Designing a minibinder against a bacterial 3-oxoacyl-ACP reductase

The target is a bacterial 3-oxoacyl-ACP reductase, an enzyme of fatty acid synthesis.

Target sequence: MSTTAWRKIGPASILNITSQAAFHGSTTGHAHYAASKAGLVAFSISLAREVAKQKINVNNIAVGIMDTAMIRKNIEQNPDYYVSRIPVGRVAQPHEIADIGVFMVSPKTSYMTGATLDVTGGMLMR

Starting binder, 66 residues: SPDEIVLAQLQELARIIREKVGDKPAVAVVISPSLESMSPEEDVKRNSEKLRKAADEFIEKLKNLQ

Predicted complex (target, then binder):
Amino acid sequence: MSTTAWRKIGPASILNITSQAAFHGSTTGHAHYAASKAGLVAFSISLAREVAKQKINVNNIAVGIMDTAMIRKNIEQNPDYYVSRIPVGRVAQPHEIADIGVFMVSPKTSYMTGATLDVTGGMLMR
Amino acid sequence: SPDEIVLAQLQELARIIREKVGDKPAVAVVISPSLESMSPEEDVKRNSEKLRKAADEFIEKLKNLQ
């Protein structure tokens, strides 16, 4: 395949949003959920290899707990449960994780592909 | 359920990232789908197929840009 044909494909970025459960498994009895997320990570690494010469980056962000409307009531009802499980001692605000995602798809990360960034306040360390 | 809460968080994060990035055809933000079946085998297969389809469609869209 000529390099001229492939120059029109990239530069481009695919960001897959996944859960920390992909790496530490489920702590809530949902093993199939964790397996599904782990499978997506492995698949995305293979995809990254397939499209790298087309200047397409494929990366994952593995996220922990964010303060969103869906979970806010649970956090307010039992804040010690969440704080004790998060090494930085607090639940993330969505923008704290989103800004990392924006960086991951920016031109500044052109050398990063097949990577997973763990953004979990330390709930996942590896 | 815990799974529905996690999915909702991932969907909200994707929405925020897409909003901050804007309409840039060179960027795709993808999430795993929700638990659509109770079979672990079916969920793993379905998620892989959805990611492949999303990636193929994104790549095809990029090829059609001049």

The site centers on a target strand running from A12 to S19, which pairs with the binder's single strand. On one side, the binder's first helix lies against target M66, M70 and the helix around A98. On the other, its second helix follows target H32 to E50. All structures and binding effects here come from computational prediction, and none is measured.

Mutations always refer to the binder. Each candidate is made from, and compared with, the best design so far.

1. The first mutation is S34N, at a loop serine with no steady target contact. After S34N, the predicted interaction is essentially undisturbed, and the mutation is not kept. Asparagine finds no lasting partner either, which probably explains the indifference.

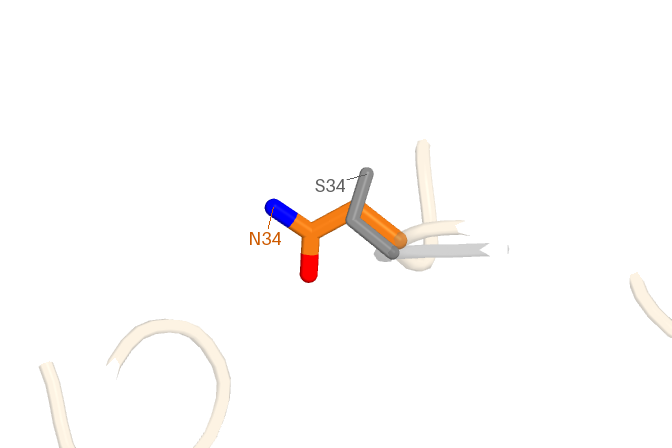
S34N, with the old side chain gray and the new one orange; target residues, blue in these close-ups, are too distant to appear. The close-ups each come from a single predicted structure, whose polar contacts are dashed; the description keeps to bonds found in a majority of the models.

2. A55L and F58Y both alter the second helix, where A55 touches target L47 and F58 touches target A12 and I14. If you make this pair, predicted binding goes down, so it is dropped. L55 moves onto target I14, while Y58 loses it and keeps A12. The larger side chains may compete for space, but their effects cannot be separated here.

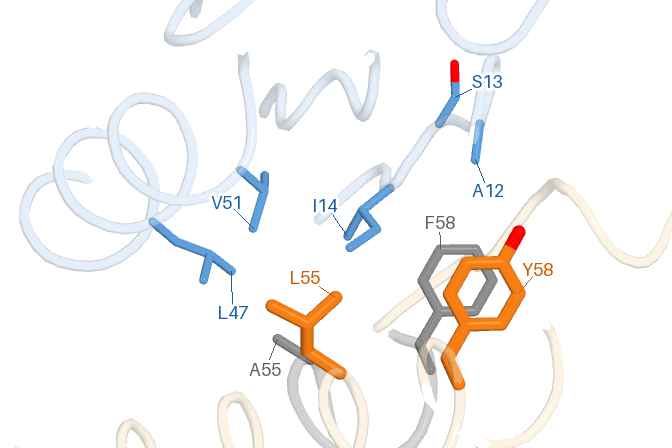
A55L and F58Y beside target A12, I14 and L47.

3. A14G in the first helix comes with I31T in the strand; both original residues only graze target I17. The predicted outcome is a complex of about the same stability, and neither is kept. Glycine and threonine also graze I17, suggesting that these side chains contribute little.

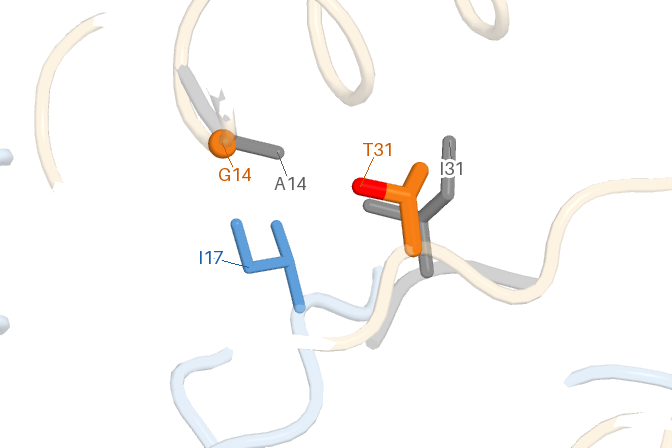
A14G and I31T near target I17.

4. I17Q replaces a first-helix isoleucine that rests on target A98 and G101. Due to I17Q, the predicted interaction is severely undermined, and the candidate is discarded. The model cannot place this binder with confidence. A likely reason is that a polar amide gives up water on entering this nonpolar patch and gets few hydrogen bonds in return.

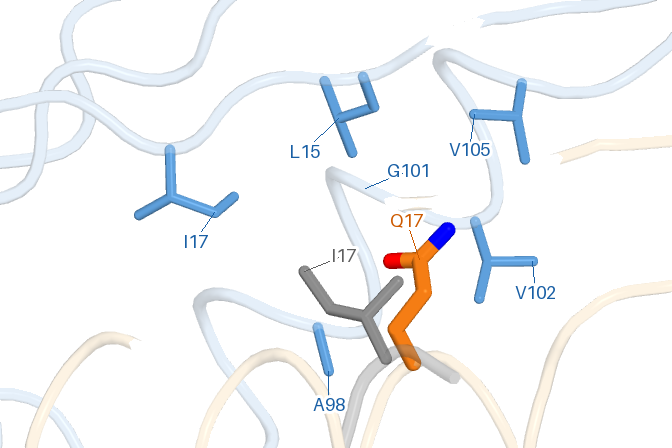
I17Q with target L15, I17, A98, G101, V102 and V105.

5. V27I changes a strand residue lying against target V105, and D43N changes a second-helix residue that just brushes target H32 and S36. If you make both, predicted binding goes up sharply, and this becomes the best design so far. I27 still meets V105 and N43 stays marginal, while binder D3 gains a hydrogen bond to target H32. An extra methylene may improve the fit, or removing a charge may help; neither mutation can be credited alone.

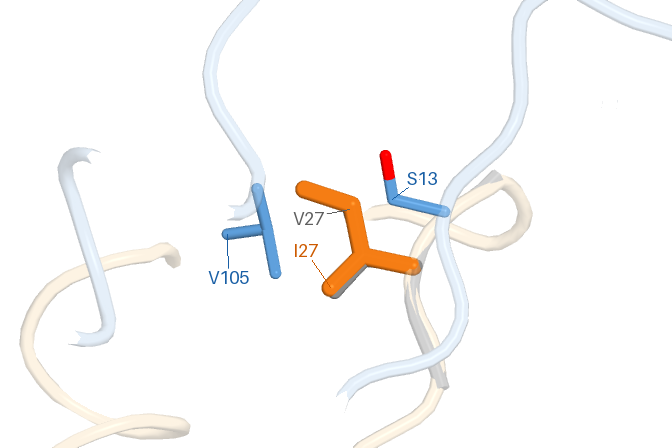
V27I beside target S13 and V105.

6. Next come I17N and S48D. Binder I17 contacts target A98, and S48, in the second helix, contacts target F43. The pair is predicted to destabilize the complex greatly and is dropped. No reliable binding arrangement emerges. Asparagine plausibly repeats glutamine's problem at position 17, though a charge against the target's aromatic ring could also be costly.

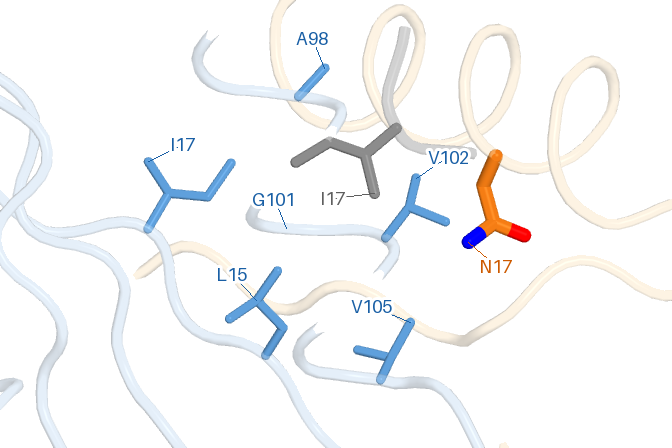
I17N, overlaid on the earlier design's pose, with target L15, I17, A98 and V102.

7. P33V alters a loop proline at the fringe of target S36, while L51N replaces a second-helix leucine touching target N16, L40 and F43. Due to these mutations, the modelled interaction is undermined, and they are set aside. V33 remains peripheral, and N51 retains only F43. Lost hydrophobic packing is a reasonable explanation, although removing proline may also loosen the loop.

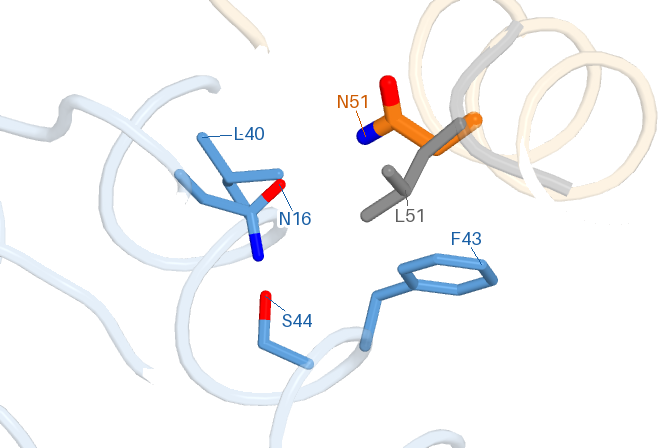
L51N among target N16, L40, F43 and S44.

8. I5E puts an acid early in the first helix, where isoleucine touches target M70. If you make I5E, predicted binding goes up, and the best design so far now carries V27I, D43N and I5E. Glutamate keeps M70, adds target I71 and hydrogen-bonds to target N74. Binder P2 also reaches target H24, while D3 leaves target H32. Glutamate probably suits this edge because its methylenes can pack while its carboxylate reaches a polar partner.

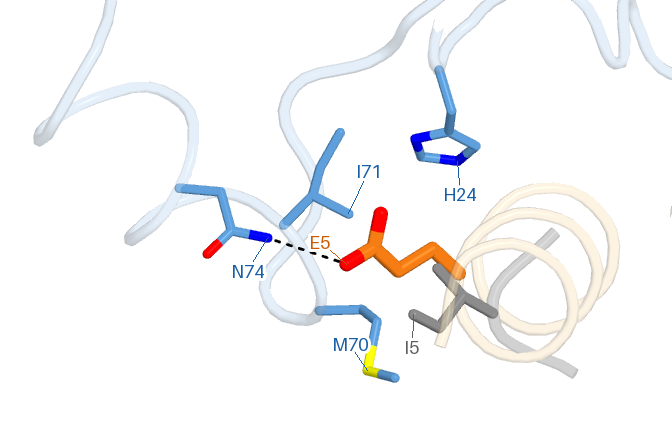
I5E with target H24, M70, I71 and N74.

9. A26N and L35F both sit in loops. A26 touches target A12 and pairs its backbone with target S13; L35 by now has no steady contact. Together they leave the modelled complex about as stable as before and are not kept. N26 preserves those contacts and adds a hydrogen bond to the backbone of target P11, while F35 finds no partner. An extra hydrogen bond need not pay, perhaps because water serves as well.

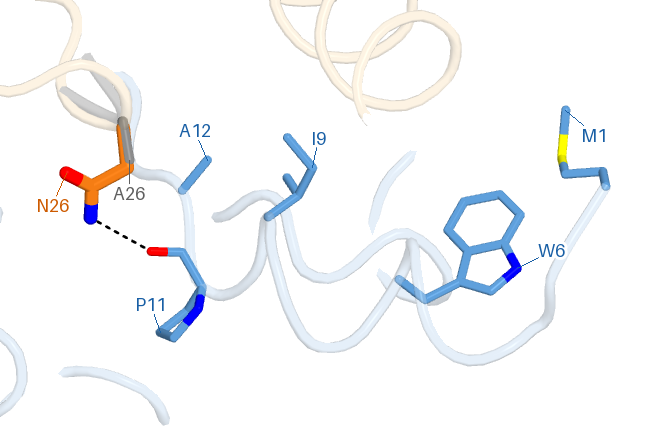
A26N near target W6, I9, P11 and A12.

10. Q9R replaces a first-helix glutamine that hydrogen-bonds to the backbone of target M66 and lies against M66 and I71. Due to Q9R, the predicted interaction is badly undermined, so glutamine stays. The binder shifts, R9 holds no steady contact, and binder E5 loses its bond to target N74. Arginine may be too long for the space, and its side chain cannot accept a hydrogen bond as glutamine's can.

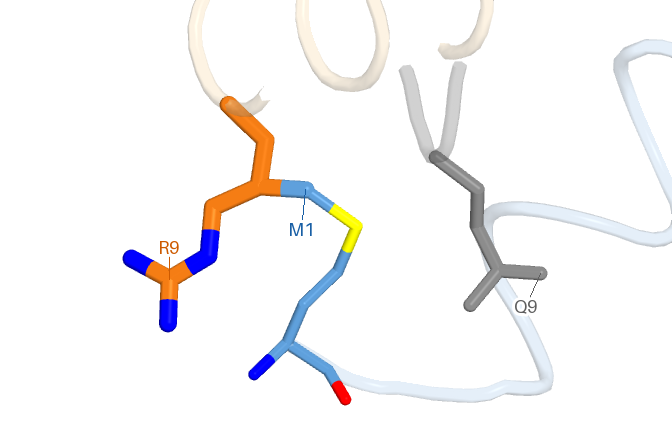
Q9R with target M1.

11. L13F enlarges a first-helix residue nestled among target I17, V63, M66, I97 and A98. If you make L13F, expected binding goes down, and it is not adopted. The ring keeps these neighbors and adds target I61, but binder I17 loses target L15. More contacts need not mean a better fit: the rigid ring probably crowds a pocket suited to leucine.

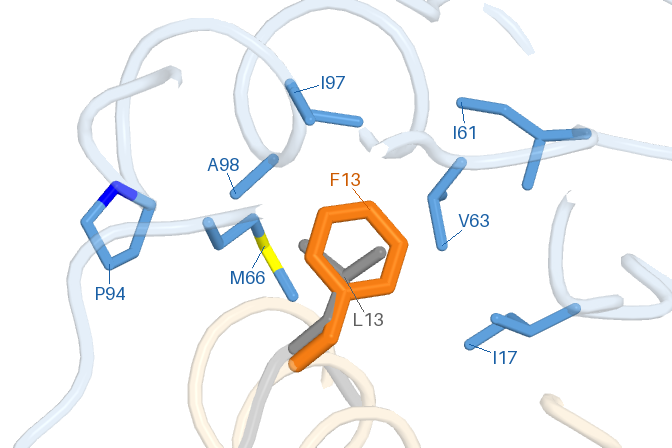
L13F among target I17, I61, V63, M66, I97 and A98.

12. L10M changes the first-helix leucine that covers target I17, T18 and S19. The computed outcome is a less stable complex, and leucine stays. Methionine holds only I17, and binder Q9 and L13 lose packing against target M66 and V63, respectively. Leucine's branched shape seems to fill this surface better than a flexible, unbranched chain.

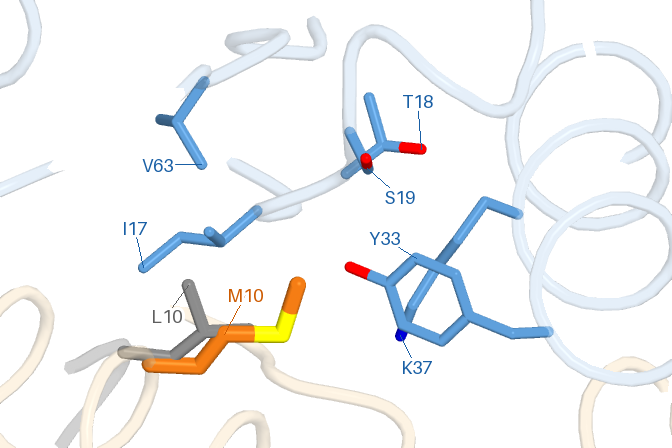
L10M beside target I17, T18, S19 and V63.

13. Q9E returns to the glutamine that touches target M66 and I71 and bonds to the M66 backbone. With Q9E, the predicted interaction is largely undisturbed, and the best design so far stands. Glutamate loses I71 but keeps both the packing and the hydrogen bond at M66. Set beside Q9R, this suggests that length and a hydrogen-bond acceptor matter more than neutrality.

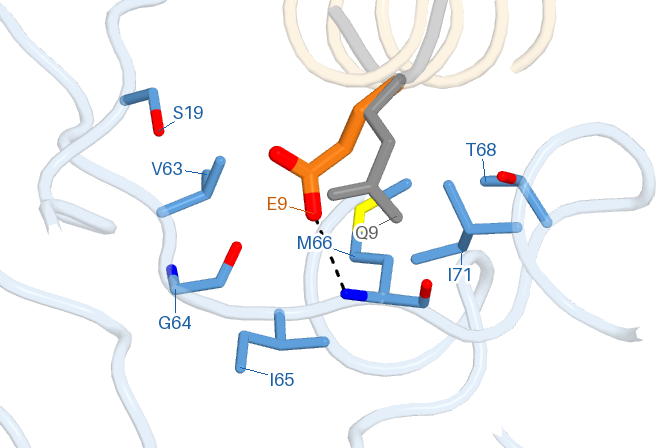
Q9E with target G64, I65, M66, T68 and I71.

14. I16V shortens a first-helix residue touching target P94 and A98, and I27L reshapes the strand residue on target V105. If you make both, predicted binding falls steeply, so neither is kept. V16 loses P94, and the binder's strand slips by one residue: L27 takes over the backbone pairing with target S13 and L15 from binder A28. Isoleucine's beta-branching may help hold the strand in register, but I16V could share responsibility.

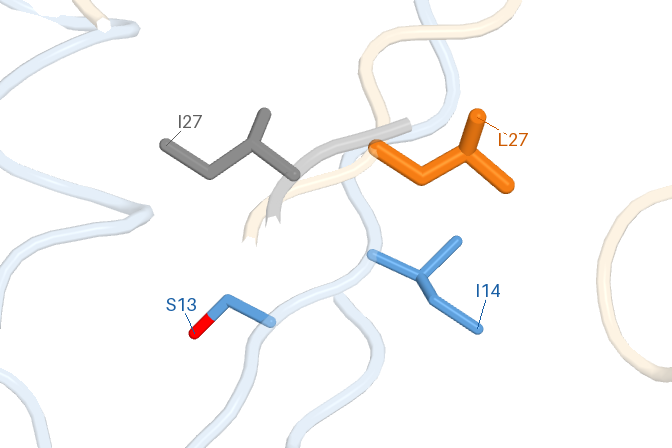
I27L with target S13 and I14.

15. K20P replaces a first-helix lysine that lies across target A98 and V102 and forms a salt bridge with D99. This mutation is predicted to destabilize the complex severely and is dropped. Proline makes no steady contact, and binder E5, far along the helix, loses its bond to target N74. Besides removing the salt bridge, proline probably distorts the helix, since it lacks a backbone NH.

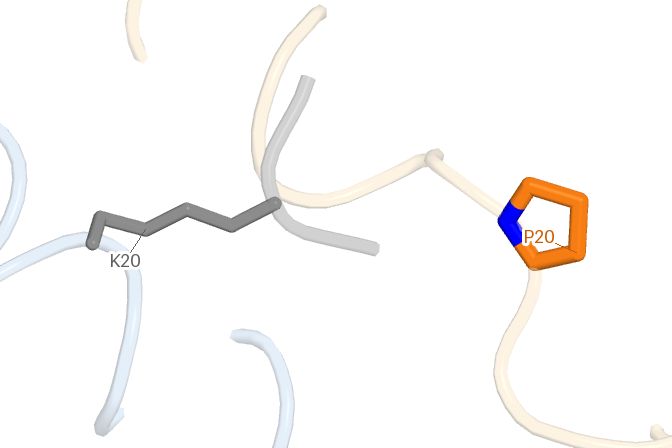
K20P, with no target residue near enough to be drawn.

16. F58Y now appears alone, at a phenylalanine surrounded by target W6, A12, I14 and I56. Due to F58Y, the modelled interaction is strongly undermined, and phenylalanine stays. Tyrosine keeps A12 and I56 but loses W6 and, as in candidate 2, I14. Its hydroxyl likely fits poorly in this mostly nonpolar pocket and displaces the ring.

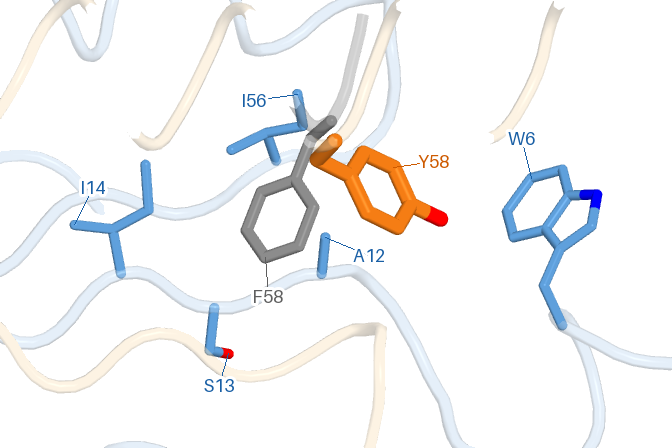
F58Y among target W6, A12, I14 and I56.

17. A26I is paired with L51Y. Binder A26 meets target A12 and S13, and L51 touches target N16 and F43. If you make these mutations, predicted binding goes down sharply, and both are discarded. I26 preserves alanine's contacts, whereas Y51, like N51 earlier, retains only F43. Position 51 may need leucine's size and shape, though neither replacement is tested alone.

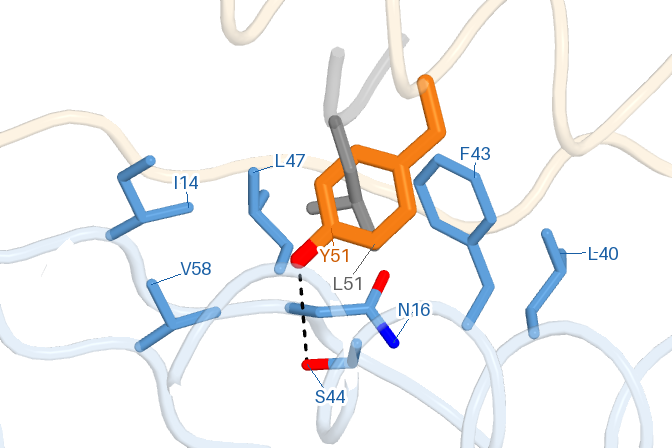
L51Y with target N16, L40, F43 and L47.

18. A54V enlarges a second-helix alanine that touches target I14. The predicted outcome is a practically unchanged complex, and the mutation is not kept. Valine has no steady contact, while binder L51 gains target S44 and L47 and binder F58 loses target W6. These small rearrangements may offset one another.

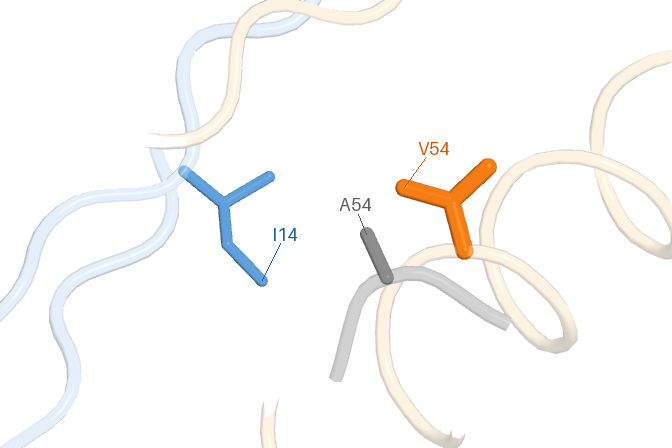
A54V beside target I14.

The best design overall is candidate 8, carrying I5E, V27I and D43N. Its interface is modelled with confidence, and it is predicted to bind far better than the starting design.

Final sequence: SPDEEVLAQLQELARIIREKVGDKPAIAVVISPSLESMSPEENVKRNSEKLRKAADEFIEKLKNLQ

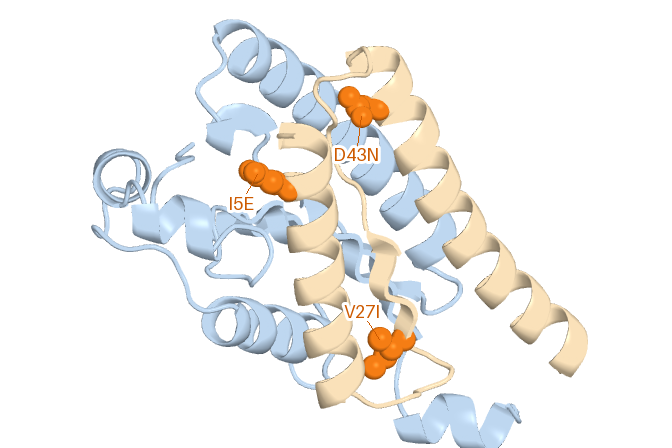
The final complex, with the target pale blue, the binder pale orange and side chains that differ from the start as orange spheres.

The predictions favor a binder whose strand pairs in register with target S13, L15 and I17, flanked by closely fitted nonpolar side chains. In the binder, that means leucine at 10 and 13, isoleucine at 17 and phenylalanine at 58. Paired mutations give less direct support to isoleucine at 16 and 27, leucine at 51 and asparagine at 43.

Around this core, the predictions favor polar residues that also pack: glutamate at binder position 5 for target N74, glutamine or glutamate at 9 for the target M66 backbone, and lysine at 20 for target D99. Binder positions 14, 31, 34, 35 and 54 appear tolerant of the changes tried. The changes to avoid are polar groups at 17 or 58, an aromatic ring at 13, methionine at 10, arginine at 9 and proline at 20.